User: Which surface does the binder cover on this NTR domain-containing protein from Latimeria chalumnae?

Target: MCLLECRKEKDEREYYCFSEFAINGIVYDVEIIGKGVRLITLLMNGDGFYKLSRLYITPDGFFLKIKVLVVDTLSCTRSCPDFKPGNRYIMMGQIYHKRERLPQTVLELVAGKMKPGDGLLRSSDYVKRFNRKRDQKMKAAAQRKCK

Starting binder: RRRRRRRRRRIRRLRRLIKRPMNKAKRIHRRYDHLFPGRYANFFSNIITNIGELSDESDTDDEDELEDLLYEIRYLKFILLRFIRYVARRRRRR

The two are predicted to dock like this:
């Protein structure tokens, strides 16, 4: 399970079409809140969105802030990726909903820390370090309609 | 033709544009390093480190690589400058 969820098995366009959000941003803060559970805060500008989404955005001074919960499976031998404050990533994943089926142990850990509309990344979702070539591929994917 | 002059001028411009943000980042680091909140010090220092690493990669004559470096450095510089203004706002509210 972990090998399938941690490995990229689809191209960027397939991830783009299946994901509820597609963004790039710089990690501001990483909070380890439990085993295999991290809460990250991203800083973005308006150019950081590849698709229209209902992702919850919190303005803070000169920045747009987004919270994303990262849930690693226990079967993965490494965290994927290693988020560091100051590093820029492209991320595609799902939006946390009220009815999201997370394990009860995870729900207890995130209580009071997440809102519906925050991001959710699992080991199977797309996360890669930002570079210009990937950014161009994402912008090209955004120009084309999904299935 | 004038292709050689144009290419050489573009490479010099790109290298200059890549190195300028590093100099500014060094000044900002010296001036503000001790003023950042402890929990966010990693964010500030890692941005400075990332700008330095990208600047060190500018030894190439490949225009596409130089444009990629500049693209990434401009974003980091933009974030760094906004973060400094954010810190300045917090200092005034004390």
């Amino acid at each position: 399970m972990c090998l399938l969820e941690c490995r990229k098995e689809k191209d960027e366009r397939e991830y783009y079409c299946f994901s509820e959000f597609a963004i790039n941003g710089i990690v501001y803060d990483v909070e380890i809140i439990g085993k295999g559970v991290r809460l990250i805060t991203l800083l973005m500008n308006g150019d950081g969105f590849y698709k229209l989404s209902r992702l919850y955005i919190t303005p803070d001074g000169f920045f747009l802030k987004i919270k994303v919960l990262v849930v690693d499976t226990l079967s993965c031998t490494r965290s994927c990726p290693d988020f560091k404050p100051g590093n820029r990533y492209i991320m595609m994943g799902q939006i946390y909903h009220k009815r999201e089926r997370l394990p009860q142990t995870v729900l207890e850990l995130v209580a009071g820390k997440m809102k519906p509309g925050d991001g959710l990344l699992r080991s199977s979702d797309y996360v890669k370090r930002f570079n210009r070539k990937r950014d161009q591929k994402m912008k090209a994917a955004a120009q084309r309609k999904c299935k | 033709r004038r292709r050689r002059r144009r290419r050489r001028r573009r490479i010099r411009r790109l290298r200059r544009l890549i190195k300028r943000p590093m100099n500014k980042a060094k000044r900002i680091h010296r001036r503000y390093d001790h003023l950042f909140p402890g929990r966010y010090a990693n964010f500030f220092s890692n941005i400075i480190t990332n700008i330095g690493e990208l600047s060190d990669e500018s030894d190439t004559d490949d225009e596409d690589e130089l444009e990629d470096l500049l693209y990434e450095i401009r974003y980091l510089k933009f974030i760094l400058l906004r973060f400094i203004r954010y810190v300045a706002r917090r200092r005034r509210r004390r």

Expert: Its second and third helices cover a largely hydrophobic patch around the target's I26, Y28, L43 and F63, and reach the basic pair R132 and K133. All structures and outcomes here are model predictions, untested by experiment. Mutated positions belong to the binder and their contact partners to the target, and each trial builds on the best design so far, the template.

User: The first trial changes D to M at position 68 and E to L at position 72. D68 forms salt bridges with R132 and K133, while E72 grazes F130, N131 and R132. Does the predicted grip weaken or strengthen?

Expert: It weakens sharply in the prediction, and no reliable pose emerges. Replacing two acids with hydrophobic side chains probably suits this basic site poorly, though their effects cannot be separated.

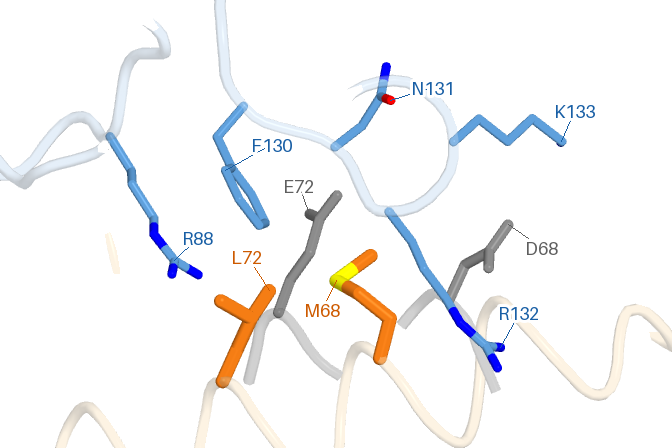
D to M at position 68 and E to L at position 72, overlaid on the earlier pose near R132 and K133, with old side chains gray, new ones orange and target residues blue. These views use one predicted model apiece and draw its polar contacts as dashes; the description keeps to bonds found in a majority of the models.

User: Take Y to K at position 40, E to V at position 63, Y to Q at position 75 and F to H at position 83. Y40 touches Y28, E63 has no lasting partner, Y75 touches R88, and F83 meets Y28 and F63. Is this predicted to outperform the template?

Expert: No, it falls far short. K40 and H83 still meet Y28, but H83 loses F63, Q75 only brushes N45 and R88, and V63 stays free. Binder I47 also leaves I26, so thinner hydrophobic packing may contribute.

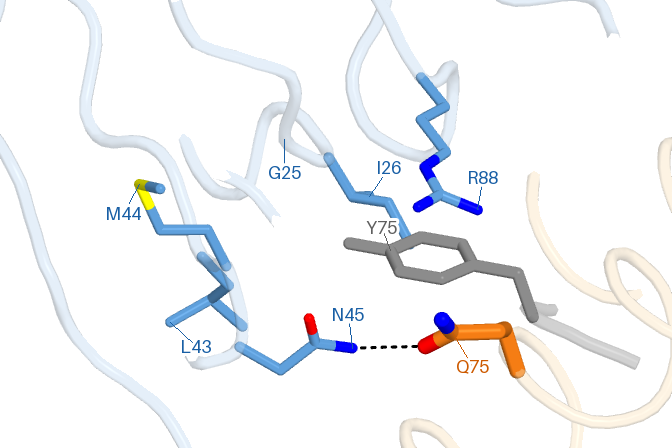
Y to Q at position 75, with the target's I26, N45 and R88.

User: What happens to predicted binding with R to P at position 4 and E to G at position 67? R4 has no stable contact, and E67 pairs with R132.

Expert: It probably improves, and this becomes the template. P4 stays free, G67 merely skims R132, and binder E72 gains a hydrogen bond to R132's backbone. Shedding the side chain may let the helix settle differently, but neither mutation is tested alone.

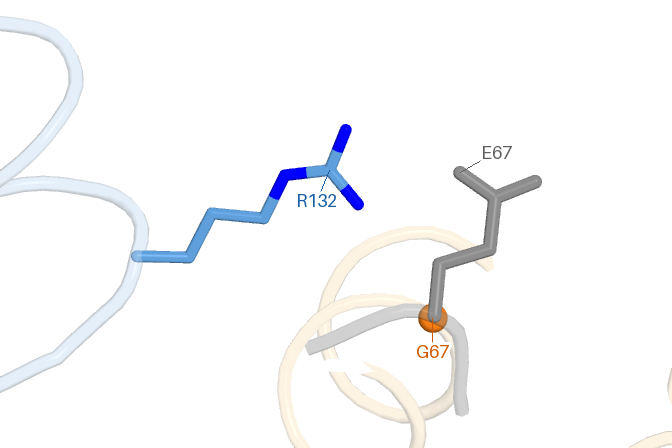
E to G at position 67, beside the target's R132.

User: Next come D to E at position 68, Y to E at position 75, F to S at position 83 and R to K at position 85. The old residues touch R132 and K133, R88, Y28 and F63, and F62, respectively. Is the modelled grip weaker or stronger?

Expert: Neither, so the template stays. The pose shifts: E68 and E75 form salt bridges with R132 and R88, and binder R39 and Y40 reach D60. These gains may offset S83 and K85 losing most of their predecessors' contact.

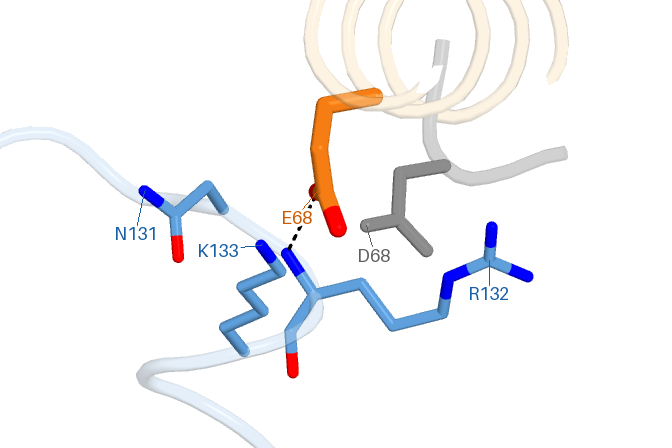
D to E at position 68, with the target's N131, R132 and K133.

User: Consider F to W at position 43, where F43 nestles among I26, V27, Y28, L43, P85 and G86. Is it expected to beat the template?

Expert: No, it does far worse. W43 hydrogen-bonds to V27's backbone but loses P85 and G86, while binder F83 leaves Y28. The larger ring probably fits badly and displaces its neighbours.

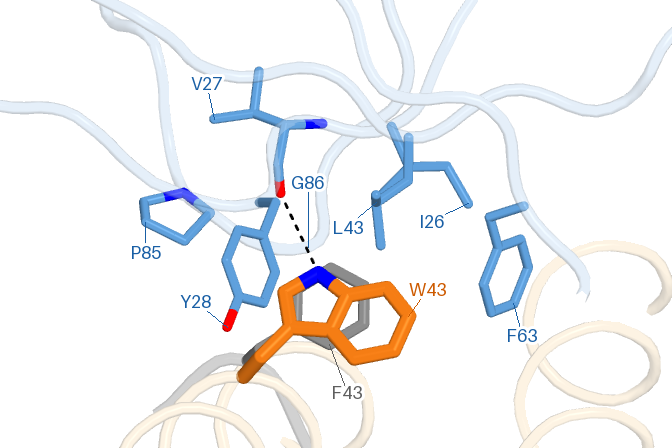
F to W at position 43, among the target's I26, V27, Y28 and L43.

User: I79 rests against I26 and F63. How does predicted binding respond to I to M at position 79?

Expert: It probably improves, giving a new template. M79 keeps both partners and adds L43, and binder L76 now meets I26. The longer, flexible side chain seems to fill the hydrophobic patch better.

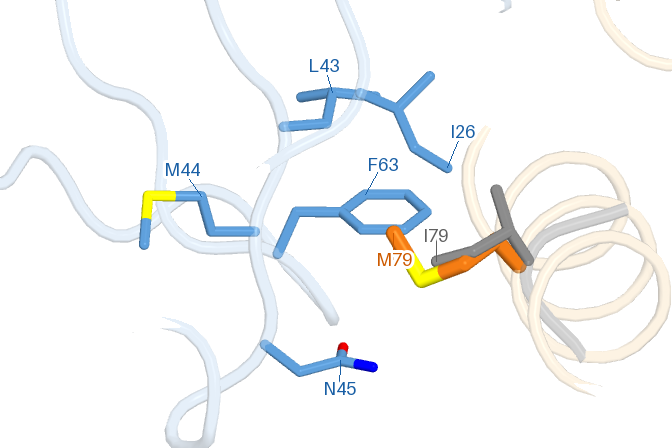
I to M at position 79, with the target's I26, L43 and F63.

User: Suppose Y to K at position 40 joins F to H at position 83. Y40 now only grazes Y28, and F83 lies against Y28 and F63. Does the computed grip loosen or tighten?

Expert: It loosens in the model, and both are dropped. K40 leans on Y28, while H83 hydrogen-bonds to Y28 and touches L43 and F63. Binder R39 loses Y28, but the contacts do not clearly explain the decline.

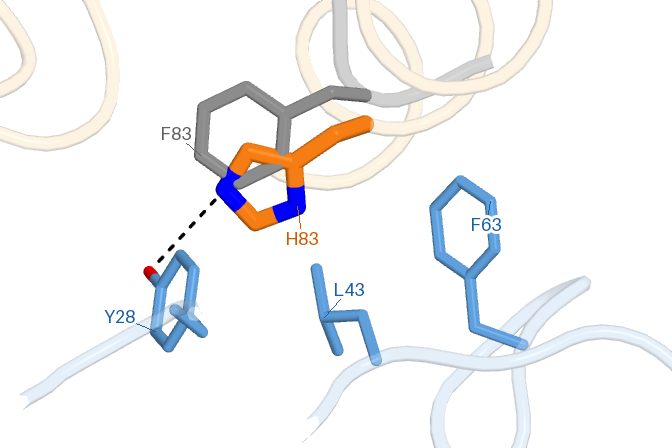
F to H at position 83, with the target's Y28, L43 and F63.

User: Would E to K at position 72 with R to N at position 82 be predicted to outperform the template? E72 brushes F130 and N131, while R82 touches F62 and F63 and hydrogen-bonds to F62's backbone.

Expert: No, it underperforms badly. K72 meets N131, and N82 keeps both rings but loses the hydrogen bond. That loss could matter, as could a positive charge near the target's R132.

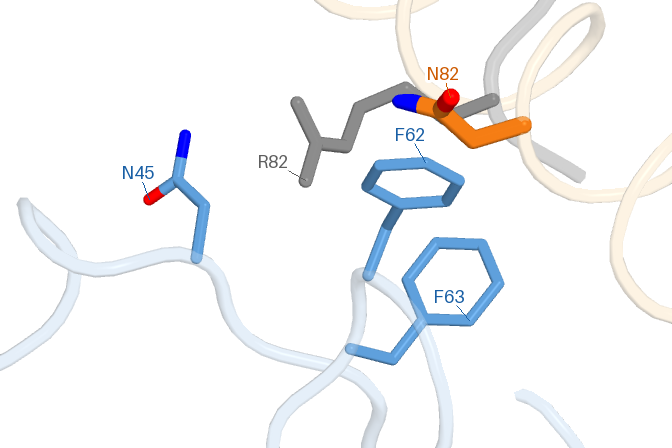
R to N at position 82, with the target's F62 and F63.

User: Another trial combines R to I at position 39, Y to F at position 75, L to S at position 76 and R to K at position 85. R39 touches Y28, L76 touches I26 and R85 touches F62; Y75 meets I26 and R88 and hydrogen-bonds to N45. What becomes of predicted binding?

Expert: It probably stays level, leaving the template in place. I39, F75 and K85 keep their packing partners, but S76 releases I26 and the bond to N45 disappears. Those two contacts seem dispensable in this combination.

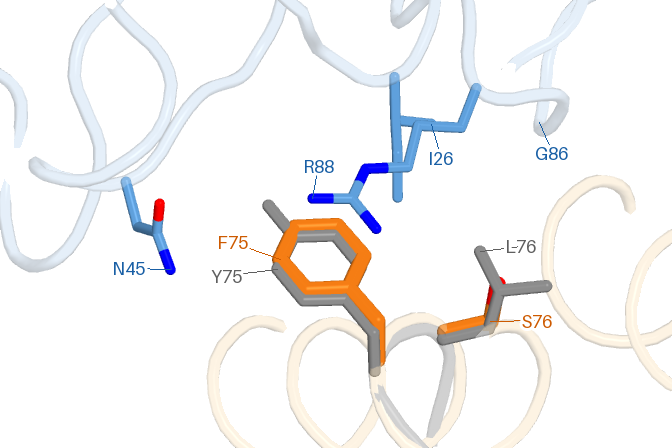
Y to F at position 75 and L to S at position 76, near the target's I26, N45 and R88.

User: Now take I to L at position 28, G to T at position 52, Y to E at position 75 and F to Q at position 83. I28 and G52 have no lasting partners, Y75 meets I26, N45 and R88, and F83 meets Y28 and F63. Does the predicted grip weaken or strengthen?

Expert: It strengthens in the model, and all four enter the template. L28 and T52 remain free, E75 skims N45 and R88, and Q83 moves to F62. The pose shifts, with binder R39 forming a salt bridge to D60 and a backbone hydrogen bond to Y28. Removing two rings may permit this seating, but no single mutation earns the credit.

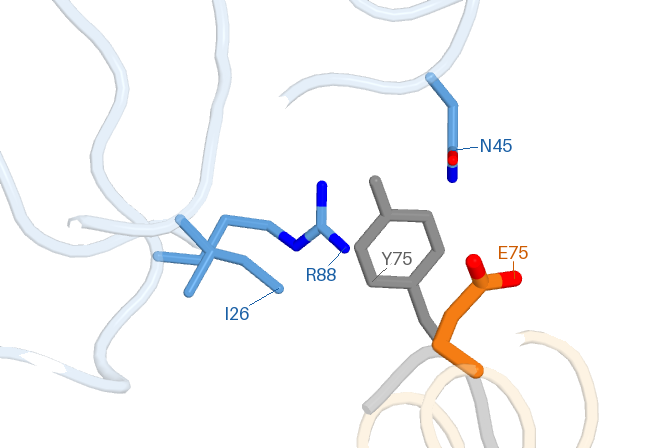
Y to E at position 75, with the target's I26, N45 and R88.

User: What about Y to R at position 40, F to I at position 43, G to W at position 67 and Y to Q at position 71? Y40 now hydrogen-bonds to D60 and touches F63; F43 meets I26, Y28, L43 and F63; G67 skims R132; Y71 rests on F130 and R132. Is this expected to surpass the template?

Expert: No, it is far worse. The pose moves and R40 pairs with D60, but I43 keeps only Y28, Q71 loses F130, and W67 still just skims R132. Lost aromatic packing is a plausible cause.

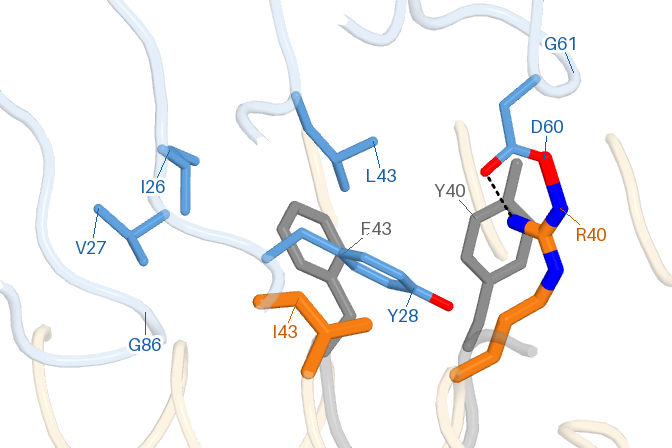
F to I at position 43 and Y to R at position 40, near the target's I26, Y28, L43 and D60.

User: I47 sits against I26 and G86, and E53 pairs with K84. What do I to S at position 47 and E to Y at position 53 do to predicted binding?

Expert: It probably holds level, and the template stands. S47 hardly reaches its partners, and Y53 has none. Binder R39 switches its salt bridge from D60 to D29 and gains packing on Y28, which may compensate.

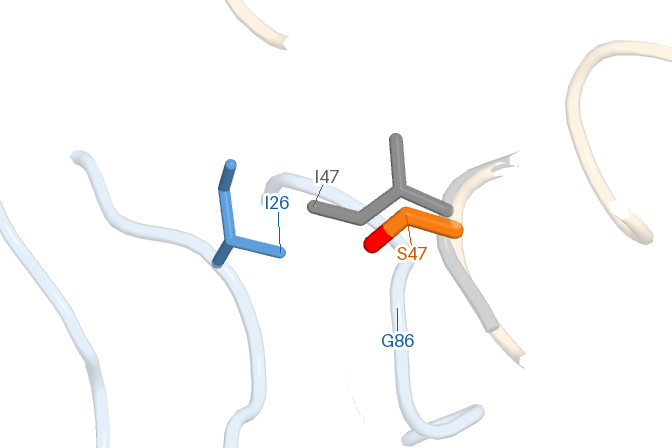
I to S at position 47, with the target's I26 and G86.

User: Consider Y to F at position 40 with E to K at position 63. Y40 touches F63 and hydrogen-bonds to D60's side chain and backbone; E63 has no regular contact. Is the modelled grip weaker or stronger?

Expert: Weaker, so neither is kept. The pose shifts, F40 lies against Y28, and binder R39 leaves D60. The missing hydroxyl is a likely cause, though K63, still without a partner, could contribute.

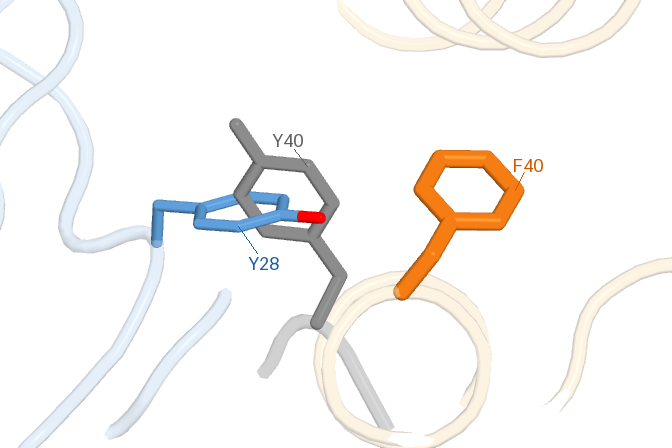
Y to F at position 40 beside the target's Y28, with the old binder overlaid on the new pose.

User: Is Y to K at position 40 alone, replacing that same partner of D60 and F63, predicted to outperform the template?

Expert: No, it underperforms. Despite its positive charge, K40 settles on Y28 instead of D60, and binder R39 also leaves D60 as the pose moves. Tyrosine's ring and hydroxyl together appear to hold this arrangement.

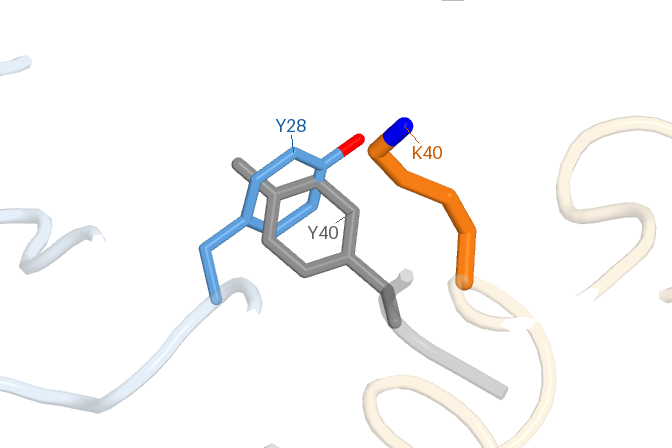
Y to K at position 40 beside the target's Y28, with the old binder overlaid on the new pose.

User: F78 makes no sustained contact. What happens to predicted binding with F to K at position 78?

Expert: It probably stays level, and the template is retained. Binder D64 loses its backbone hydrogen bond to R132, but K78 has no partner either, which likely explains the tolerance.

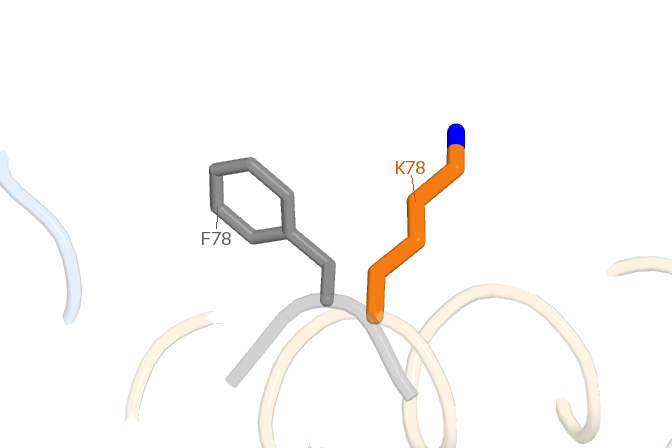
F to K at position 78, with no target residue close enough to draw.

User: G67 lightly touches R132. Does G to D at position 67 weaken or strengthen the predicted grip?

Expert: It weakens it. D67 finds no lasting partner, and binder D68 loses its salt bridge to R132, as D64 does its hydrogen bond. Another acid here may disturb its acidic neighbours.

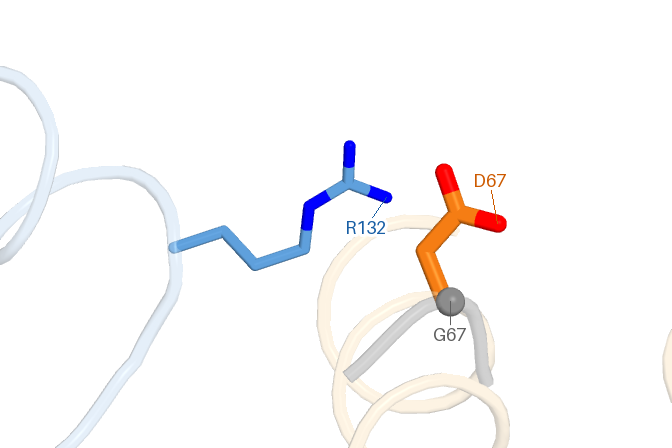
G to D at position 67, beside the target's R132.

User: Which design comes out best, and what does this target want?

Expert: The best carries P4, L28, T52, G67, E75, M79 and Q83. It is predicted to bind far better than the start, with a confidently modelled interface.

Final binder: RRRPRRRRRRIRRLRRLIKRPMNKAKRLHRRYDHLFPGRYANFFSNIITNITELSDESDTDDEDELGDLLYEIRELKFMLLRQIRYVARRRRRR

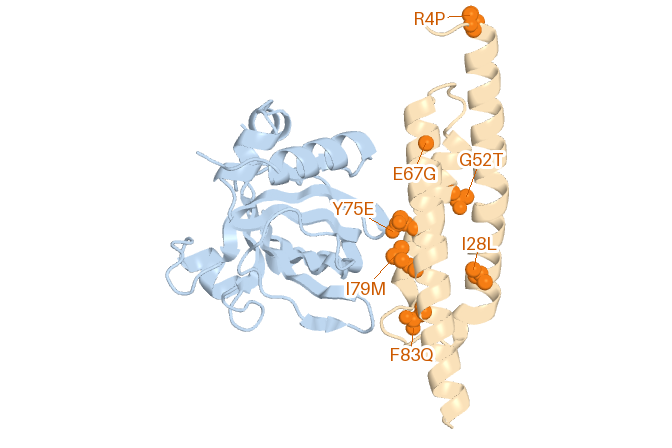
The whole final complex, with the target pale blue, the binder pale orange and side chains that differ from the start as orange spheres.

The predictions favor well-fitted hydrophobic side chains at the centre: binder F43 against I26, Y28, L43 and F63, and flexible M79 against I26 and F63. At one edge they favor binder Y40, whose ring meets F63 while it hydrogen-bonds to D60, with R39 alongside. At the basic edge they favor an acid at binder position 68 facing R132, glycine at 67, and Y71 against F130, though the evidence for 68 and 71 comes from combined mutations. Binder positions 75 and 83 can be polar in the shifted pose, and 47, 53 and 78 appear tolerant.

The predictions argue against tryptophan at binder position 43, lysine at 40 and aspartate at 67, and, with less certain blame, against shrinking F43 or R82 or removing the acids at 68 and 72.